# Tuning a nanobody against a zinc finger protein

The target is a bacterial zinc finger CHC2-type domain-containing protein.

Target sequence: MNEIDLQKLDRTSPIIQVAIELGIKVQGNMAQCFRNAGHPTADATMTLFFDIARNAFFCKTCREVGGSVIDLVSQYRNLSREEAIAWLAHRSEFDMLMRDRYHGKGRKKR

Starting nanobody, numbered sequentially: DVQLVESGGGLVQPGGSLRLSCAASESIFRNYPMAWYRQGPGEQRELVAVIYNEETTKYADSVKGRFTISRDNAKNMVYLLMSNLRPEDTAVYYCNRGTSAPWGQGTQVTVSS

The predicted pose of the binder on its target:
């Protein structure tokens, strides 16, 4: 995938929305880190931060946890980079297909 | 590489209900979003419902409030519960993890007027 295709994928993959779709319990722009190594036992502290402007994330405790939205999918699901790109392409396709078919038909819900 | 088998389709009267099932080989469903698509006569295949995890779902507006997608990760199953069916829901229904993955045979749903 070339640089332009990756930039388009990034723009169509908002990191908070992707985090929620992955199953991460997001509160505002934070969540509990999903990596055990480097964290105190029974730590429920929200150390995972999402930078919406850069479409990126990091853990303030685990230096290994962080990066692009591609890295989020790869790290959270234990997928290769290529598999994570495919996962994101599929969800972006779902968003596009749902948006293109709709807007005038159904009642709005949250 | 995943084999997908859709089942549960049939002939039903308007207002009726059906539950579709999608069985997969055991290694993949837990970690991928899954979707149901449908293709009516002379139409393009359209996305109907997506399940990203057990709690996060999305629906086409034409089926919101009538269809429910769910999954059972222990059994490698995805389901589509269809209620209040209409003639325009007549289609072959497919499950898949994305349009670039191989398609199953699908299951026919026919809603007679």
């Amino acid at each position: 995938m070339n640089e332009i295709d990756l930039q388009k994928l990034d723009r169509t993959s908002p990191i908070i929305q992707v985090a929620i779709e992955l199953g991460i319990k997001v509160q505002g722009n934070m969540a509990q880190c999903f990596r055990n190594a480097g964290h105190p036992t029974a730590d429920a502290t929200m150390t995972l931060f999402f930078d919406i402007a850069r479409n990126a994330f990091f853990c303030k405790t685990c230096r290994e946890v962080g990066g692009s939205v591609i890295d989020l999918v790869s790290q959270y699901r234990n997928l290769s980079r290529e598999e994570a790109i495919a996962w994101l392409a599929h969800r972006s396709e779902f968003d596009m297909l749902m948006r293109d078919r709709y807007h005038g038909k159904g009642r709005k819900k949250r | 590489d995943v084999q997908l088998v859709e089942s549960g389709g049939g002939l039903v009267q308007p207002g009726g209900s059906l539950r579709l099932s999608c069985a997969a080989s055991e290694s993949i469903f837990r970690n991928y979003p899954m979707a149901w698509y449908r293709q009516g006569p002379g139409e393009q295949r359209e996305l109907v419902a997506v399940i990203y995890n057990e709690e996060t779902t999305k629906y086409a507006d034409s089926v919101k409030g009538r269809f429910t997608i769910s999954r059972d990760n222990a059994k490698n199953m995805v389901y589509l519960l269809m209620s209040n069916l209409r003639p325009e829901d007549t289609a072959v229904y497919y499950c898949n993890r994305g349009t670039s993955a191989p398609w199953g045979q699908g299951t026919q749903v026919t809603v007679s007027s």

All structures and changes in binding described here are predictions, not measurements.

## Trial 1: P33D, Y59F

The binder's P33, in CDR1, rests on target W87 and F94, while Y59, in CDR2, grazes target M98. What do aspartate and phenylalanine do here?

Result: Predicted affinity falls sharply, so the starting design remains the parent, the base for further swaps. No reliable pose emerges, but a charge may be unwelcome against two aromatic rings.

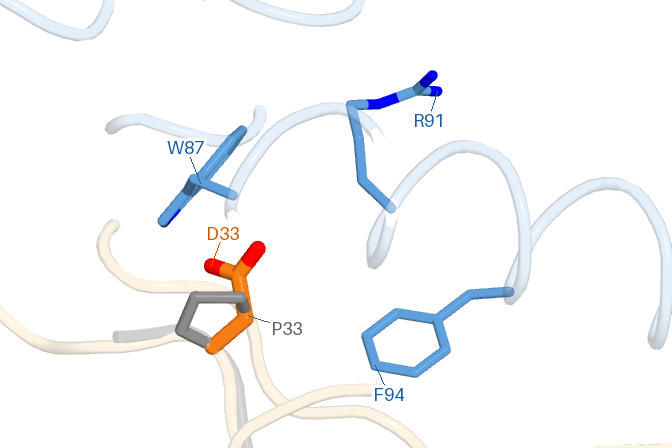
P33D laid onto the parent's pose, with the old side chain gray, the new one orange, and target W87, R91 and F94 blue. In every panel, a dashed line is a polar contact in that particular model; the description keeps to bonds found in a majority of the models.

## Trial 2: V50M, Y52K, T56W

In CDR2, V50 meets target F94, Y52 lies against target E21 and R91, and T56 skims target I20 and E21. Do methionine, lysine and tryptophan suit these spots?

Result: The swaps are predicted to destabilize the complex greatly and are dropped. Lysine could in principle pair with E21, but the placement is too uncertain to tell.

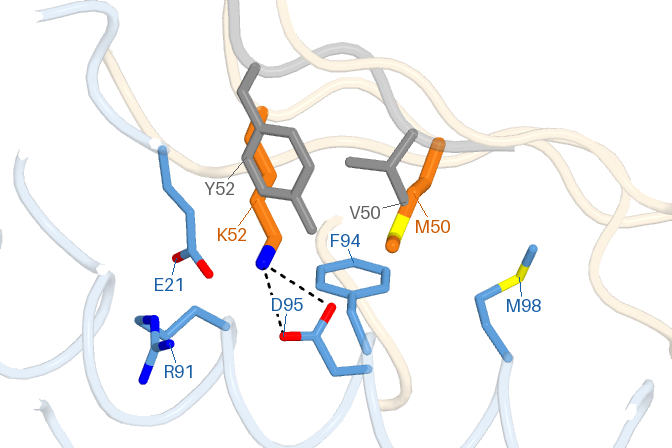
Y52K and V50M near target E21, R91 and F94.

## Trial 3: Y32Q, P33E, Y52F

Binder Y32 brushes target E83 and W87, next to P33 on the aromatic pair. What if both become flexible and polar, while Y52 loses its hydroxyl near target E21?

Result: The variant is far inferior by the score and is discarded. Its pose is unresolved, though it again puts an acid where proline covered nonpolar surface.

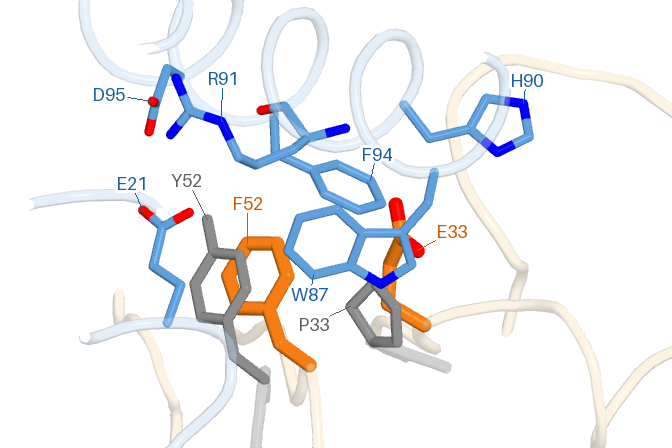
P33E and Y52F beside target E21, W87 and F94.

## Trial 4: Y52H, K58S

Binder K58 forms a salt bridge with target D95, and Y52 contacts target E21 and R91. Can smaller residues serve?

Result: Predicted affinity falls, less steeply than before, and the parent stays. There is no dependable pose, but uncharged serine cannot keep the salt bridge, which may contribute.

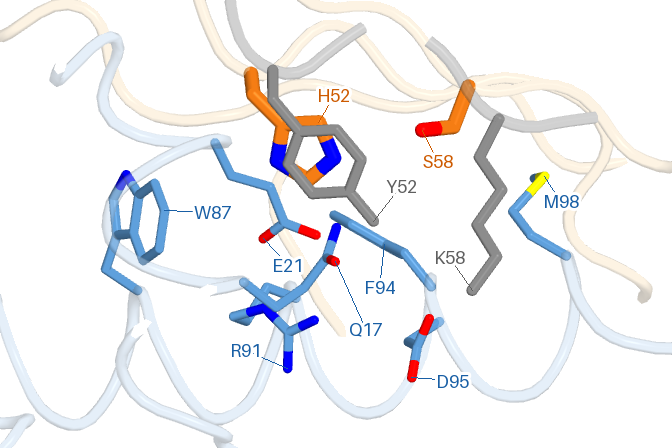
Y52H and K58S with target E21, R91 and D95.

## Trial 5: N31Y, P33K, Y52Q

Binder N31 lightly contacts target R77 and W87. How does a ring fare there, with lysine replacing P33 by target F94 and glutamine replacing Y52 by target E21?

Result: The combination is predicted to impair binding severely and is set aside. Its geometry is uncertain, but charges of both signs at position 33 have now accompanied large losses.

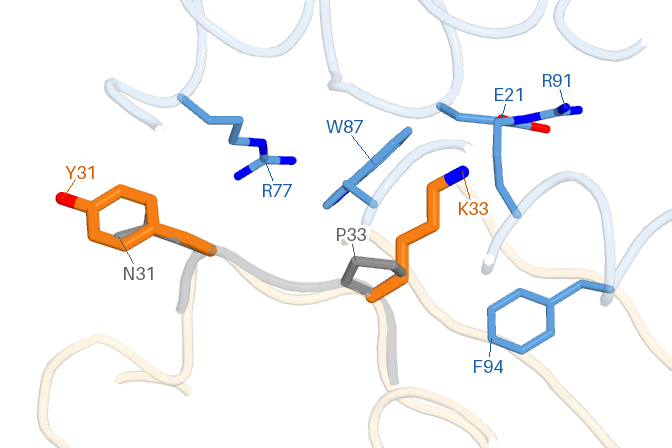
P33K and N31Y on the parent's pose, near target R77, W87 and F94.

## Trial 6: P33L, Y52E

Leucine keeps binder position 33 nonpolar against target W87 and F94, while glutamate replaces the tyrosine touching target E21 and R91. How does this pair do?

Result: Predicted affinity falls steeply, leaving the parent unchanged. Without a trustworthy pose, crowding by leucine and repulsion from E21 are only guesses.

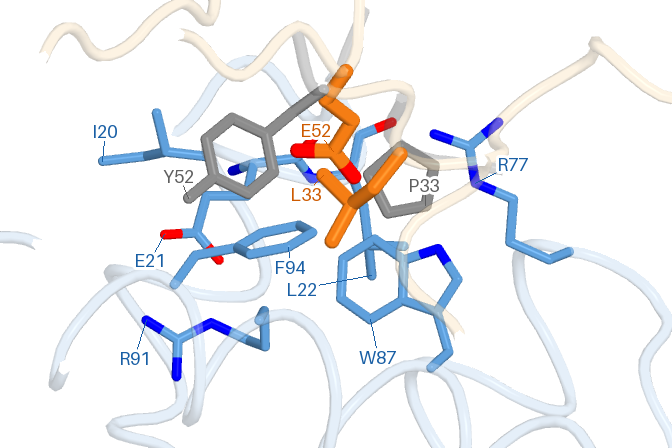
Y52E and P33L on the parent's pose, near target E21, W87 and F94.

## Trial 7: V50F, K58R

Binder V50 touches target F94, and K58 pairs with target D95. What happens when both grow but keep their general chemistry?

Result: Far inferior by the score, the variant is dropped. It finds no clear binding position. Arginine preserves the charge, so phenylalanine's bulk is the likelier problem.

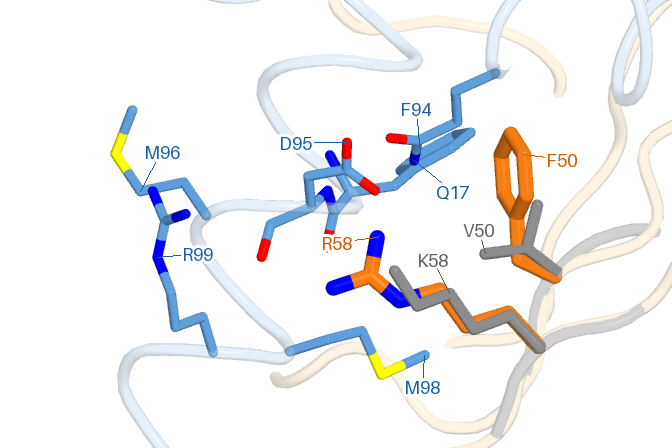
K58R and V50F on the parent's pose, beside target F94, D95 and M98.

## Trial 8: Y32M, Y52H, N53L

Binder N53 hydrogen-bonds to the backbone of target E21, Y52 leans on that residue, and Y32 grazes target W87. Can all three be exchanged?

Result: These swaps are predicted to destabilize the complex strongly, and none is kept. The new contacts are unknown, though leucine's side chain cannot supply that hydrogen bond.

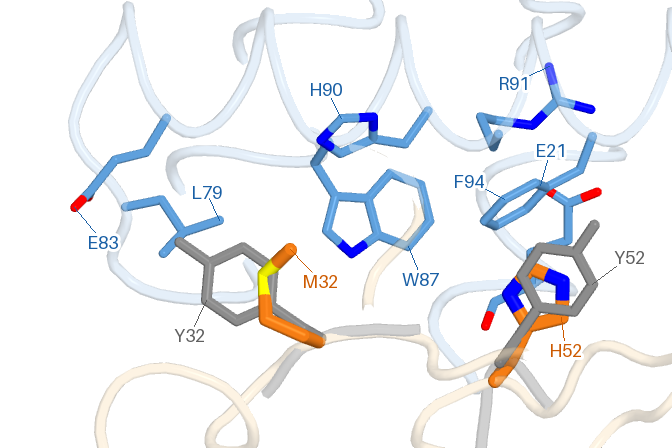
Y52H and Y32M on the parent's pose, near target E21, E83 and W87.

## Trial 9: T99R, S100T

In CDR3, T99 touches and hydrogen-bonds to target E93, while S100 just reaches target H90. What do arginine and threonine bring?

Result: Predicted affinity rises, and this becomes the parent. Binder R99 forms a salt bridge and a backbone hydrogen bond with target E93, and lies against both E93 and L97. Binder T100 still only grazes H90, so arginine is the likelier source of the gain.

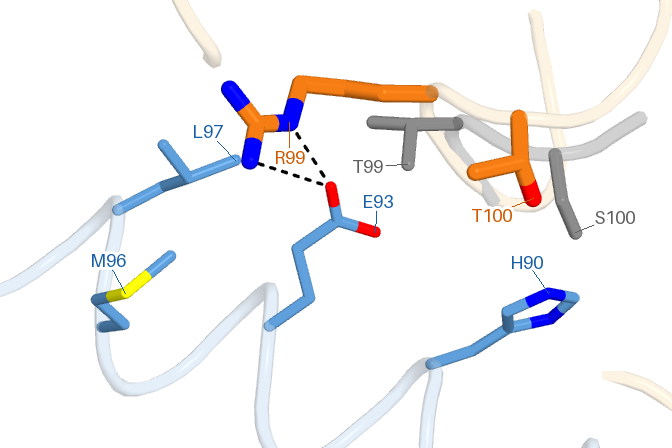
T99R and S100T with target H90, E93 and L97.

## Trial 10: I28L, N31E, Y32W

In this parent, I28 has no steady partner, while N31 touches target L79 and bonds through its backbone to target W87. Binder Y32 hydrogen-bonds to the backbone of target E83 and covers A86, W87 and H90. What does reworking CDR1 do?

Result: The swaps are predicted to improve binding, and all are carried forward. Binder E31 keeps the backbone bond but leaves L79, while W32 trades its hydrogen bond for packing against E83. These contacts do not clearly explain the gain.

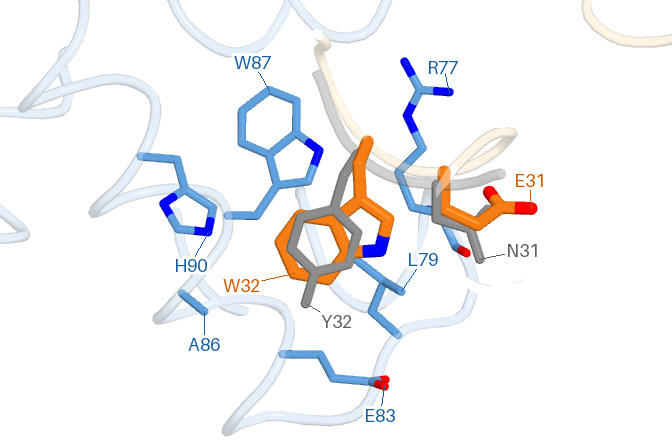
Y32W and N31E among target R77, L79, E83 and W87.

## Trial 11: P33V, V50W, T56I

Binder P33 and V50 both meet target F94, while T56 now touches target E21 and hydrogen-bonds to the backbone of I20. Does more hydrophobic surface help?

Result: Predicted affinity falls sharply, and the parent stands. No convincing pose appears, but tryptophan may be too large, and isoleucine lacks threonine's hydroxyl.

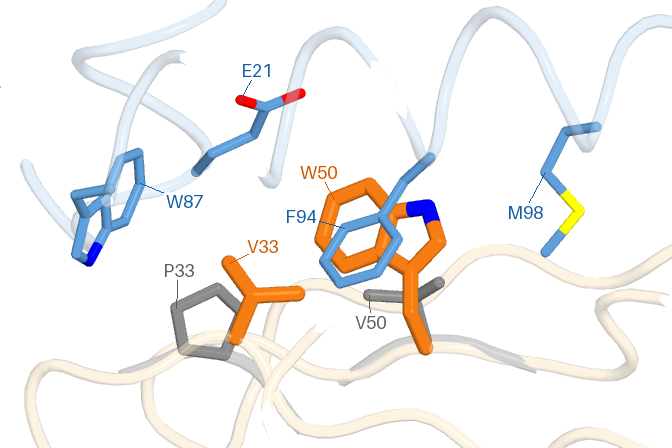
P33V and V50W on the parent's pose, near target W87, F94 and M98.

## Trial 12: E31N, W32Y, R99I

Binder E31 and W32 both engage target W87, and R99 pairs with target E93. What if the first two revert and arginine becomes isoleucine?

Result: The variant is far inferior by the score and is discarded. Binder I99 touches E93 without a salt bridge, N31 meets target L79 but loses the W87 bond, and Y32 makes only faint contacts. Binder Y52 also slips off target F94. The lost charge pair and looser packing may both matter.

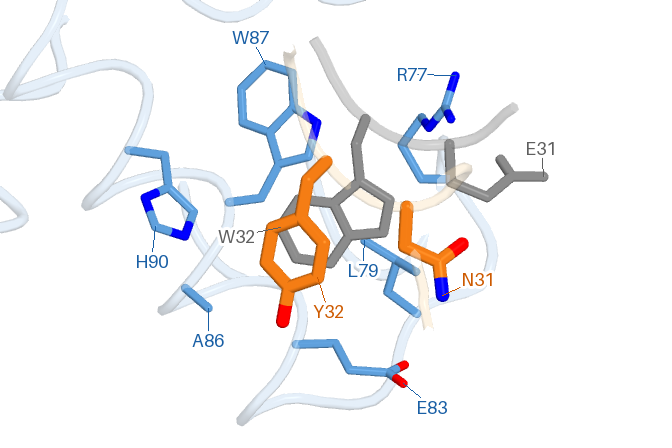
W32Y and E31N beside target L79, W87 and H90.

## Trial 13: A35F, V50K, R99N

The binder's small A35 and V50 sit against target F94, while R99 pairs with target E93. How do a ring, a charge and an amide compare?

Result: They are predicted to impair binding heavily and are not retained. The pose is indeterminate, but crowding around F94 and losing the salt bridge are plausible costs.

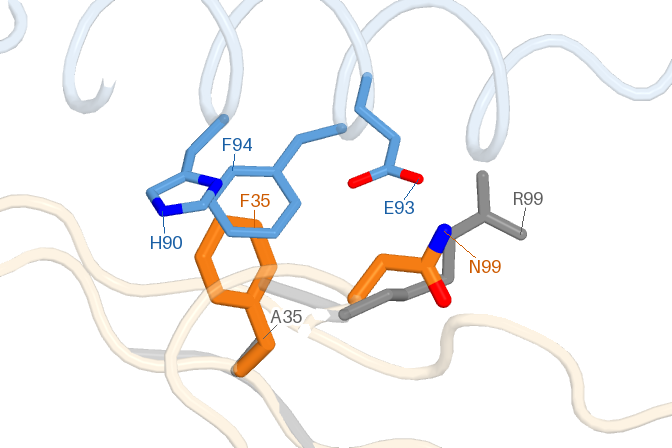
R99N and A35F on the parent's pose, with target H90, E93 and F94.

## Trial 14: E31D, W32L, V50W

Binder E31 bonds to target W87, W32 spreads over target E83, A86, W87 and H90, and V50 meets target F94. Can the first two shrink while the third grows?

Result: Predicted affinity falls a long way, so the parent remains. There is no firm pose, as with every enlargement of V50 so far, which suggests limited room there.

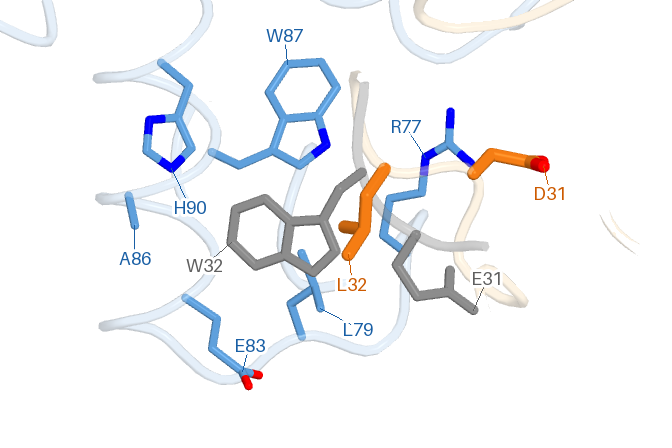
W32L and E31D on the parent's pose, near target R77, W87 and H90.

## Trial 15: W32Y, Y52I, Y59I

Binder W32 covers the patch around target W87, Y52 now rests on target E21 and F94, and Y59 brushes target M98. What follows from trimming all three aromatics?

Result: The set is predicted to destabilize the complex greatly and is dropped. Binder I52 keeps E21 but exchanges F94 for W87, Y32 and I59 make only glancing contacts, and T56 loses its packing on E21. Weaker packing may outweigh any relief from binder K58 leaving the like-charged target R91.

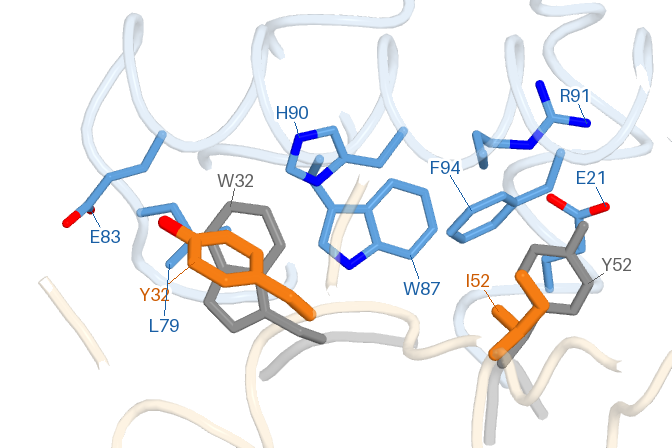
W32Y and Y52I with target E21, E83, W87 and F94.

## Trial 16: P33G, R97Q, R99D

Binder P33 sits on target W87 and F94, R97 skims target H90 and F94, and R99 pairs with target E93. How does a more flexible, less positive binder fare?

Result: It is far inferior by the score, and the parent holds. No settled pose is available, but aspartate could repel E93 and glycine could loosen CDR1.

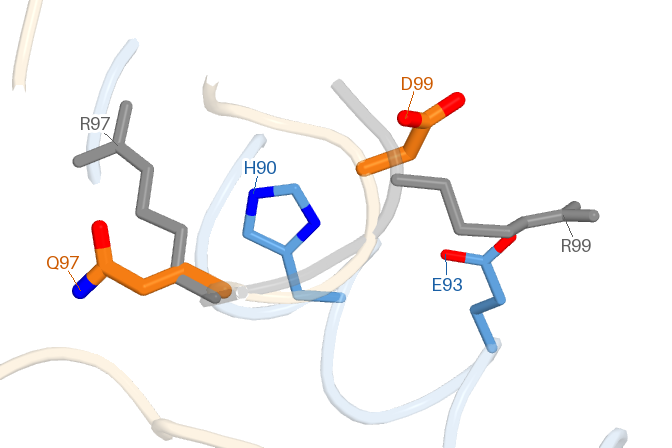
R99D and R97Q on the parent's pose, beside target H90 and E93.

## Trial 17: W32Y, Y59F, T100S

Binder W32 lies across target E83, A86, W87 and H90, while Y59 and T100 graze target M98 and H90, respectively. What do three conservative swaps change?

Result: Predicted affinity rises, and all three are kept. Binder Y32 hydrogen-bonds to the E83 backbone while still covering the other three residues, which may explain the gain. Binder F59 and S100 remain peripheral, and P33 loses its contact with target F94. That Y59F is tolerated here points to P33D as the likelier problem in trial 1.

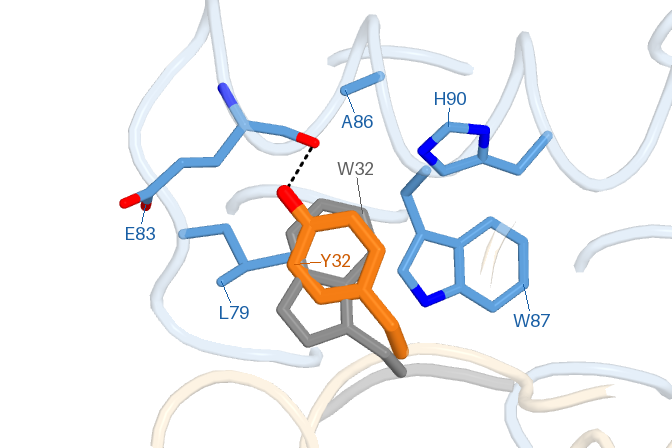
W32Y among target E83, A86, W87 and H90.

## What this target wants from a binder

Trial 17 gives the best design, far superior to the start by the score and with a confidently modelled interface. It carries I28L, N31E, Y59F and T99R.

Final sequence: DVQLVESGGGLVQPGGSLRLSCAASESLFREYPMAWYRQGPGEQRELVAVIYNEETTKFADSVKGRFTISRDNAKNMVYLLMSNLRPEDTAVYYCNRGRSAPWGQGTQVTVSS

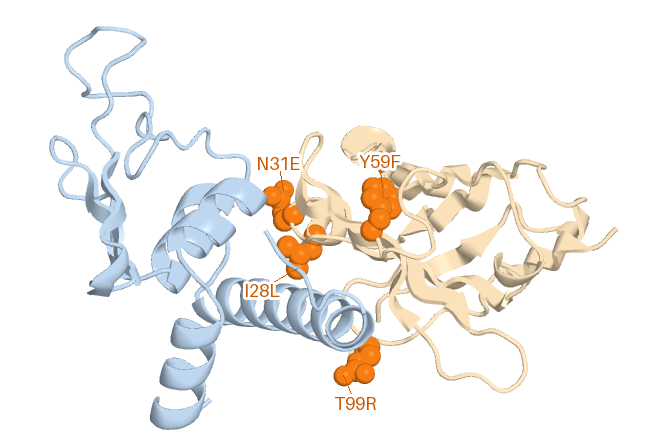
The final complex, with the target pale blue, the binder pale orange and side chains that differ from the start as orange spheres.

Because swaps always came in groups, preferences at single positions are inferences. Against target W87 and F94, the predictions favor the binder's compact, nonpolar P33, A35 and V50, with framework L47 covering target F94, L97 and M98. They also favor aromatics on either side: tyrosine or tryptophan at binder position 32, and tyrosine at 52.

Around this core, they favor complementary charges. Binder R99 pairs with target E93, and in the final model binder E31, E46 and E55 pair with target R77, R101 and K25, respectively. Binder K58 reaches target E21 and D95, while the small polar N53 and T56 hydrogen-bond to the target backbone around I20.

The predictions argue against charge at binder position 33, extra bulk at 35 or 50, and removing the positive charge at 58 or 99. Every variant that replaces P33, V50 or Y52 has lower predicted affinity, so those three are the first to preserve.